# Redesigning a minibinder for a Fur family regulator

The target is a Fur family transcriptional regulator from Cytophagales.

Target sequence: MLVYSELRQMLKDHGLRVTDCRLDVLSIFKASKHALTSRHLEDELTGYDRVTLFRTLNSFIENGVVHKIPDDSGIARYGICDEQCAPKDHHHDHVHFKCTDCGHVDCLPNYSVPHMDIPGYLIHETKMIMNGLCKSCYSK

Starting binder sequence: SRAPTDREINALLDALDDLFRALGDPRVRERALRLAARVMEILERIRERGELSPTRRREFASLRREIAERARQ

Predicted complex (target, then binder):
């Protein structure tokens, strides 16, 4: 139950004023194992309109609190940035896993995306997403 | 009197959070506990008047529990 002290500090560390909406959205992200959609936030946080949640998400992306996860489904997903993300410094090259059965997307921070140096290319970021069965769906 | 602004509530919760962290320093622990009790009294009166949003009520309850736990250590 240290959630709110950590949430306050996380917002302050990323240059964000503490508001009810930011605390509530960040709490949902901190409690979730899976990447979240804006629809999930709308369903969980019915006290805020869609515009307010969208602006909060954008503010979190811009200030490095969450990152948008690449996905080919057309549905945007977002995950907590690893510990020391600064605004515009998205050095959280870690693996994401999409379950082809349940559709959940997990961030796997303990596994690194391979670093590559390709002559003639300036690589700004590398993103890796794997598709397969998650632990829950695989053990069925 | 007038309900506190979000800025004023943030200032009180910031103060409480700072005091919680100060409990980790034995040189100031006793004073930090006394000040935290006073800030909690102010926040409790605000809560009793119905002047904390649901989010701020949860936040205050969480910090109160954390301070009480550390005070026992």
């Amino acid at each position: 139950m240290l959630v709110y002290s950590e949430l306050r500090q996380m917002l302050k560390d990323h240059g964000l004023r503490v508001t009810d909406c930011r605390l509530d959205v960040l709490s949902i992200f901190k409690a979730s194992k899976h990447a979240l959609t804006s629809r999930h936030l709308e369903d969980e946080l019915t006290g805020y309109d869609r515009v307010t949640l969208f602006r909060t998400l954008n503010s979190f992306i811009e200030n490095g609190v969450v990152h948008k996860i690449p996905d080919d489904s057309g549905i945007a997903r977002y995950g907590i940035c690893d510990e020391q993300c600064a605004p515009k410094d998205h050095h959280h090259d870690h693996v994401h896993f999409k379950c082809t059965d349940c559709g959940h997307v997990d961030c796997l921070p303990n596994y690194s995306v391979p670093h590559m140096d390709i002559p003639g290319y300036l690589i700004h970021e590398t993103k890796m997403i794997m598709n397969g069965l998650c632990k829950s769906c695989y053990s069925k | 009197s007038r309900a506190p602004t979000d800025r004023e509530i943030n200032a009180l919760l910031d103060a409480l959070d700072d005091l919680f962290r100060a409990l980790g320093d034995p040189r100031v622990r006793e004073r930090a506990l006394r000040l935290a009790a006073r800030v909690m009294e102010i926040l409790e009166r605000i809560r009793e008047r119905g002047e904390l949003s649901p989010t701020r009520r949860r936040e205050f309850a969480s910090l109160r529990r954390e301070i009480a736990e550390r005070a026992r250590q």

Every structure and binding outcome here is a computed prediction, not a measurement.

1. What do R21->E and E59->Q do to the starting binder? The modelled interaction gets much weaker, leaving no reliable pose. In helix 1, R21 only grazed target S5, but E59 in helix 3 packed against target Y4 and R8 and formed a salt bridge with R8. Neutral glutamine cannot keep that bridge, a plausible cost, though either substitution could be responsible.

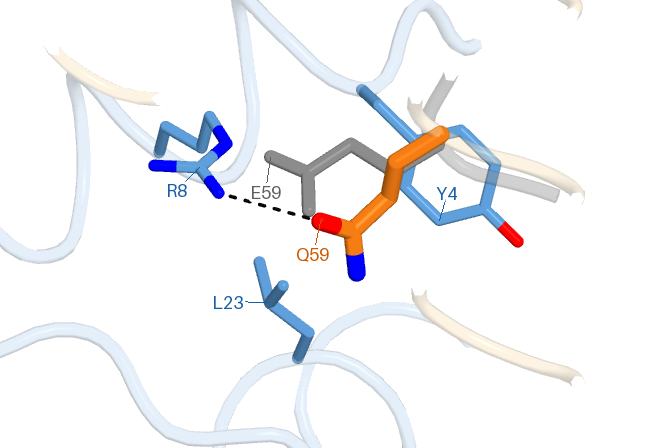
E59->Q near target Y4, R8 and L23, with the old side chain gray, the new one orange and target residues blue. Here and below, any dashes link polar atoms that lie close in one sampled model; the text follows the consensus of the predictions, so the two can differ.

2. How does the starting binder take F20->L with R65->K? The pair is predicted to stabilize the complex and becomes the running best. Binder position 20 trades packing on target L2 for a faint touch on S5, while position 65 has no steady contact either way. Elsewhere, binder S62 gains a hydrogen bond to target Y4's backbone and L63 packs on target S5, as other contacts lapse. The helices may settle differently, but neither substitution can be credited alone.

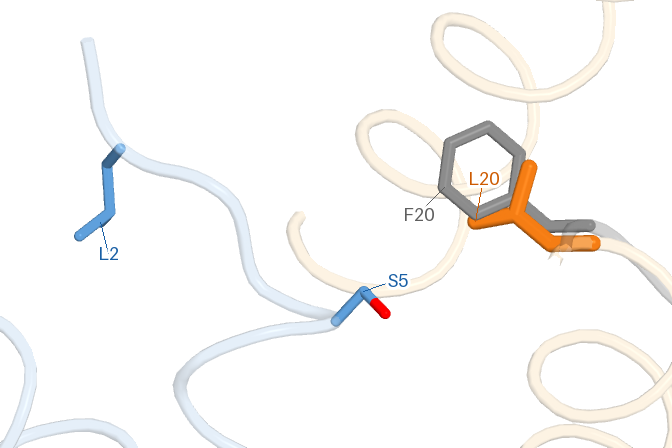
F20->L beside target L2 and S5.

3. What comes of N10->Q in helix 1? It is predicted to be very damaging, and no dependable pose emerges. Binder N10 was hydrogen-bonded to target R8. Glutamine offers the same amide on a longer arm, so reach probably matters here.

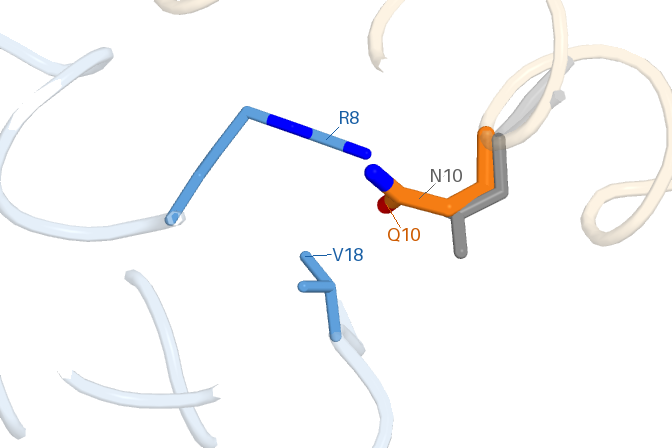
N10->Q overlaid on the earlier pose, with target R8 and V18.

4. And D14->I, a turn further along? The model predicts a sharply destabilized complex and cannot place the binder with confidence. D14 formed salt bridges with target R8 and K12. Isoleucine has nothing to offer those positive charges, which likely explains the loss.

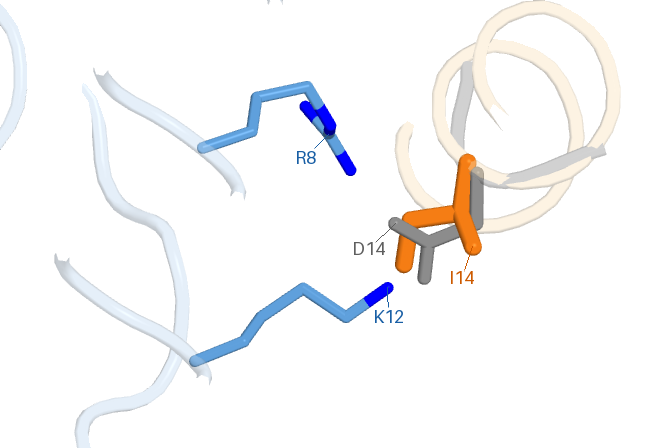
D14->I overlaid on the earlier pose, with target R8 and K12.

5. What is the effect of L13->P? This substitution is predicted to be severely harmful, with no convincing pose. Binder L13 only brushed target R8, so there was little contact to lose. More likely, proline disrupts helix 1, which carries N10 and D14.

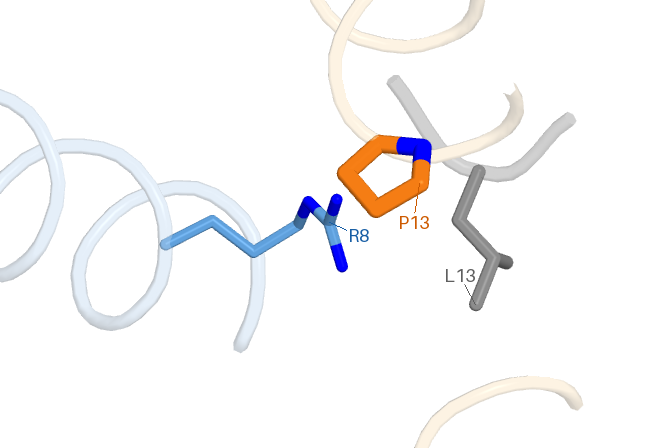
L13->P overlaid on the earlier pose, with target R8.

6. How do R7->M and R21->Y fare together? The modelled interaction weakens drastically, and the pose becomes uncertain. Binder R7 sat near the like charge of target R17, while R21 in the running best hydrogen-bonded to target S5 and Q9. Losing those bonds may outweigh any relief from repulsion, but the two effects cannot be separated.

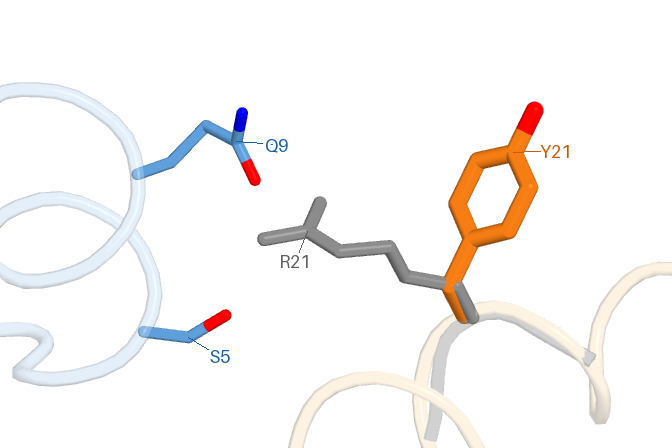
R21->Y overlaid on the earlier pose, with target S5 and Q9.

7. What happens with L13->F? The modelled interaction gets stronger, making this the running best. Where leucine skimmed target R8, phenylalanine packs against it, and a broad nonpolar ring is a natural partner for arginine's long side chain. Amid other shifts, binder D17 gains a salt bridge to that arginine and N10 recovers a hydrogen bond to target V18's backbone.

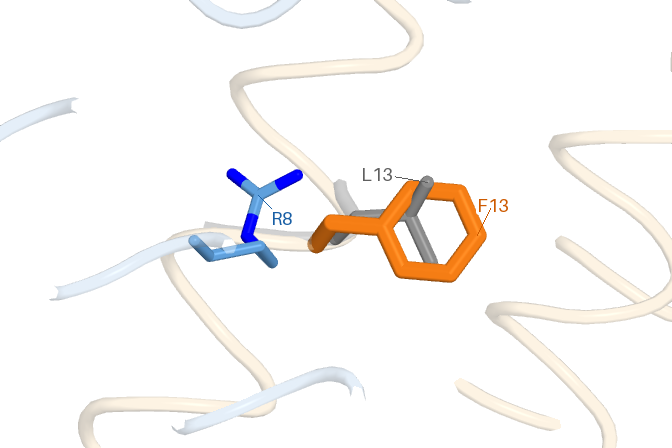
L13->F next to target R8.

8. What about F13->Q at the same position? It is predicted to destabilize the complex heavily. Glutamine hardly reaches target R8, and the binder's hydrogen bonds from R21 to target Q9 and from S62 to target Y4's backbone disappear. Leucine also made little contact, so glutamine's polarity may be part of the problem.

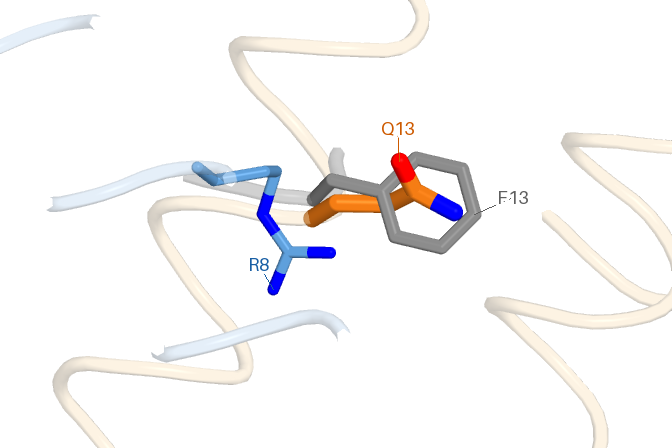
F13->Q next to target R8.

9. Where do R7->S and E59->D lead? To a far weaker modelled interaction, without a trustworthy pose. Binder R7 had only a glancing contact with target R17, whereas E59 packed on target Y4 and R8 and paired with R8's charge. Aspartate keeps the negative charge but may be too short, although a contribution from R7->S cannot be excluded.

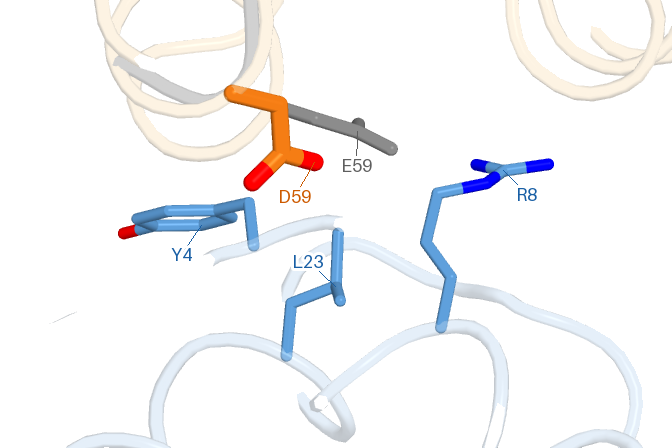
E59->D overlaid on the earlier pose, with target Y4, R8 and L23.

10. How does helix 3 respond to R58->Y? The substitution is predicted to be highly damaging, and the model settles on no clear pose. Binder R58 lay against target Y4 and made a salt bridge with target D24. Tyrosine could in principle pack, but it lacks the positive charge that seems to suit this spot.

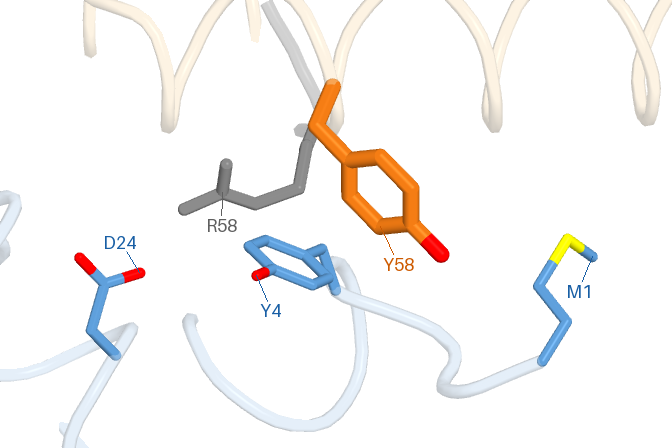
R58->Y among target M1, Y4 and D24.

11. What do D17->V and T55->V bring? Together they are predicted to be advantageous, and the running best takes both. Binder position 17 exchanges its salt bridge with target R8 for packing on S5. Position 55 gives up a hydrogen bond to target D24 but still packs on D20, L23 and D24, valine being close to threonine in shape. Binder D6 also gains a salt bridge with target R17. Snug nonpolar contact may repay the lost polar bonds, though each valine's share is unknown.

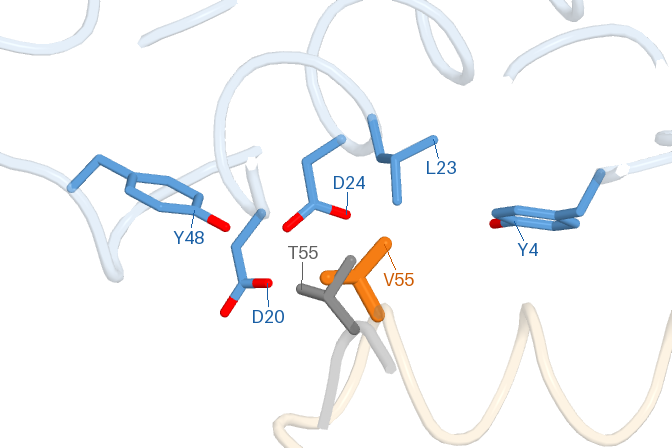
T55->V among target Y4, D20, L23, D24 and Y48.

12. What does N10->H change? The modelled interaction gets weaker. Histidine still hydrogen-bonds to target R8, adds a bond to D20 and packs on V18 and T19. However, asparagine's bond to the V18 backbone is gone, as is the bridge from binder D6 to target R17. The ring may fit less precisely despite touching more.

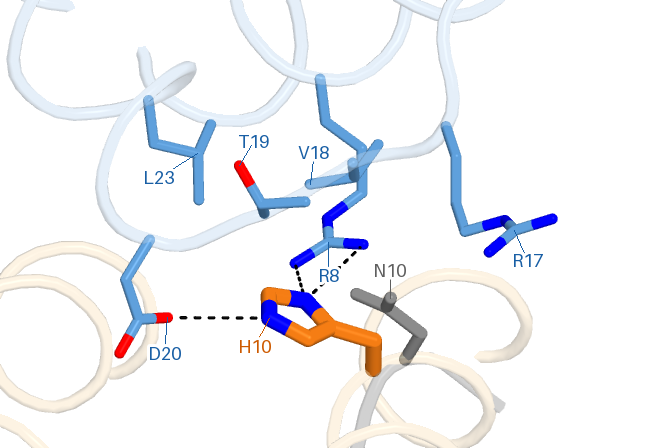
N10->H among target R8, R17, V18, T19, D20 and L23.

13. What follows from S62->V with L63->A? A large predicted destabilization. In helix 3, valine packs on target L2 and Y4 but cannot make serine's hydrogen bond to the Y4 backbone. Alanine gives up leucine's packing on target S5 and scarcely meets L2. Binder N10 and F13 also lose contacts with target R8, suggesting a wider shift that either substitution could cause.

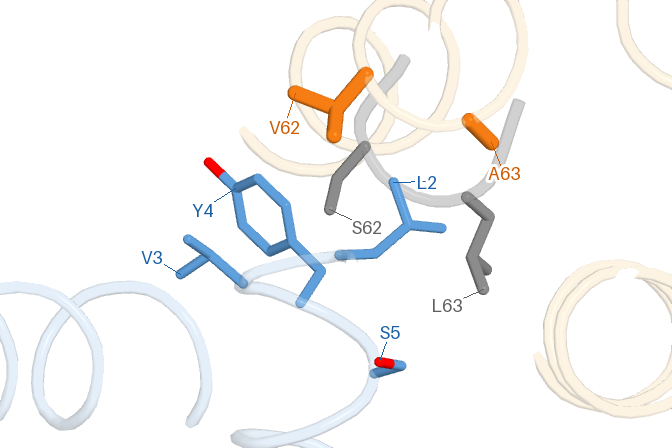
S62->V and L63->A beside target L2, V3, Y4 and S5.

14. How does N10->W turn out? It is predicted to be very harmful, and no credible pose remains. Binder N10 hydrogen-bonded to target R8 and the V18 backbone, in a space probably too tight for tryptophan. Glutamine, histidine and tryptophan are all larger than asparagine, and all weaken the modelled interaction.

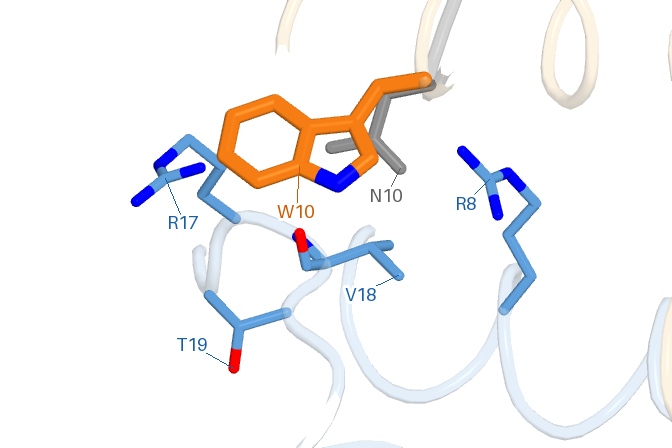
N10->W overlaid on the earlier pose, with target R8, R17, V18 and T19.

15. What results from S53->K and V55->Y? The modelled interaction falls off steeply, with no secure pose. S53, in a binder loop, hydrogen-bonded to target D20, and V55 nestled against target D20, L23 and D24. Lysine might complement these acids, but both new side chains are much larger, and either could crowd the site.

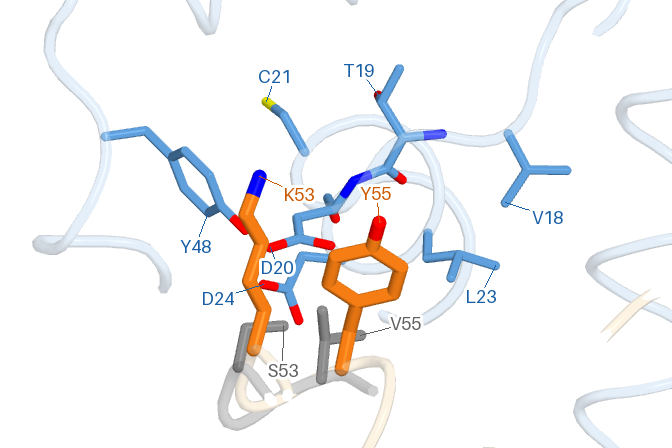
V55->Y and S53->K overlaid on the earlier pose, with target V18, T19, D20, C21, L23, D24 and Y48.

16. How does F13->M compare? It is predicted to be tolerated, with about the same result, so the running best keeps phenylalanine. Methionine also packs on target R8, which suggests that a nonpolar side chain with enough reach matters more than an aromatic ring.

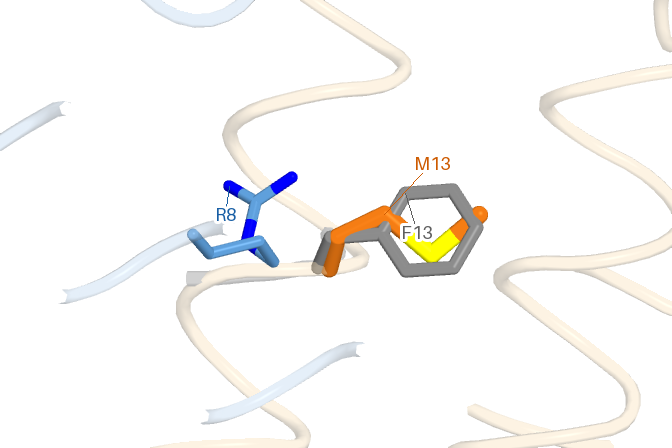
F13->M next to target R8.

The best design overall comes from step 11 and carries L13->F, D17->V, F20->L, T55->V and R65->K. Its modelled interaction is much stronger than the starting binder's, and its interface is predicted with confidence.

Final binder sequence: SRAPTDREINALFDALVDLLRALGDPRVRERALRLAARVMEILERIRERGELSPVRRREFASLRKEIAERARQ

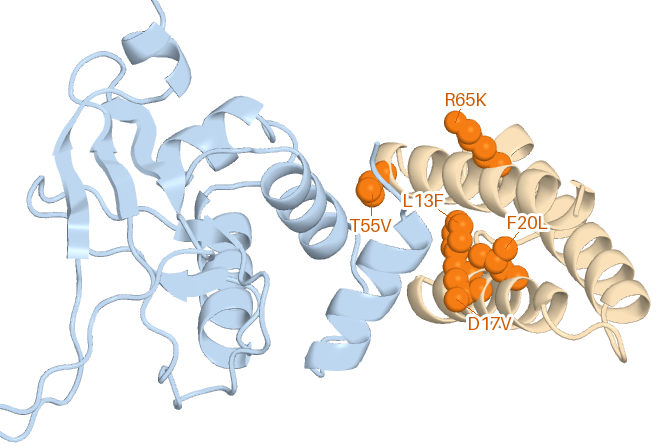
The final complex, with the target pale blue, the binder pale orange and side chains that differ from the start as orange spheres.

What does this target want from a binder? The predictions favor surrounding target R8 with a compact asparagine at binder position 10, phenylalanine or methionine at 13, and an aspartate at 14 that also pairs with target K12. They likewise favor arginine at 58, spanning target Y4 and D24.

Other preferences rest on paired substitutions and are less certain. These are glutamate at 59 for target R8, arginine at 21 for Q9, serine at 62 for the Y4 backbone, and valine at 17 and leucine at 63 against S5. Near target D20, L23 and D24, the model favors small residues, with serine at 53 and valine at 55.

The predictions argue against larger side chains at 10, proline or glutamine at 13, removing the charge at 14 or 58, and adding bulk at 53 and 55 together.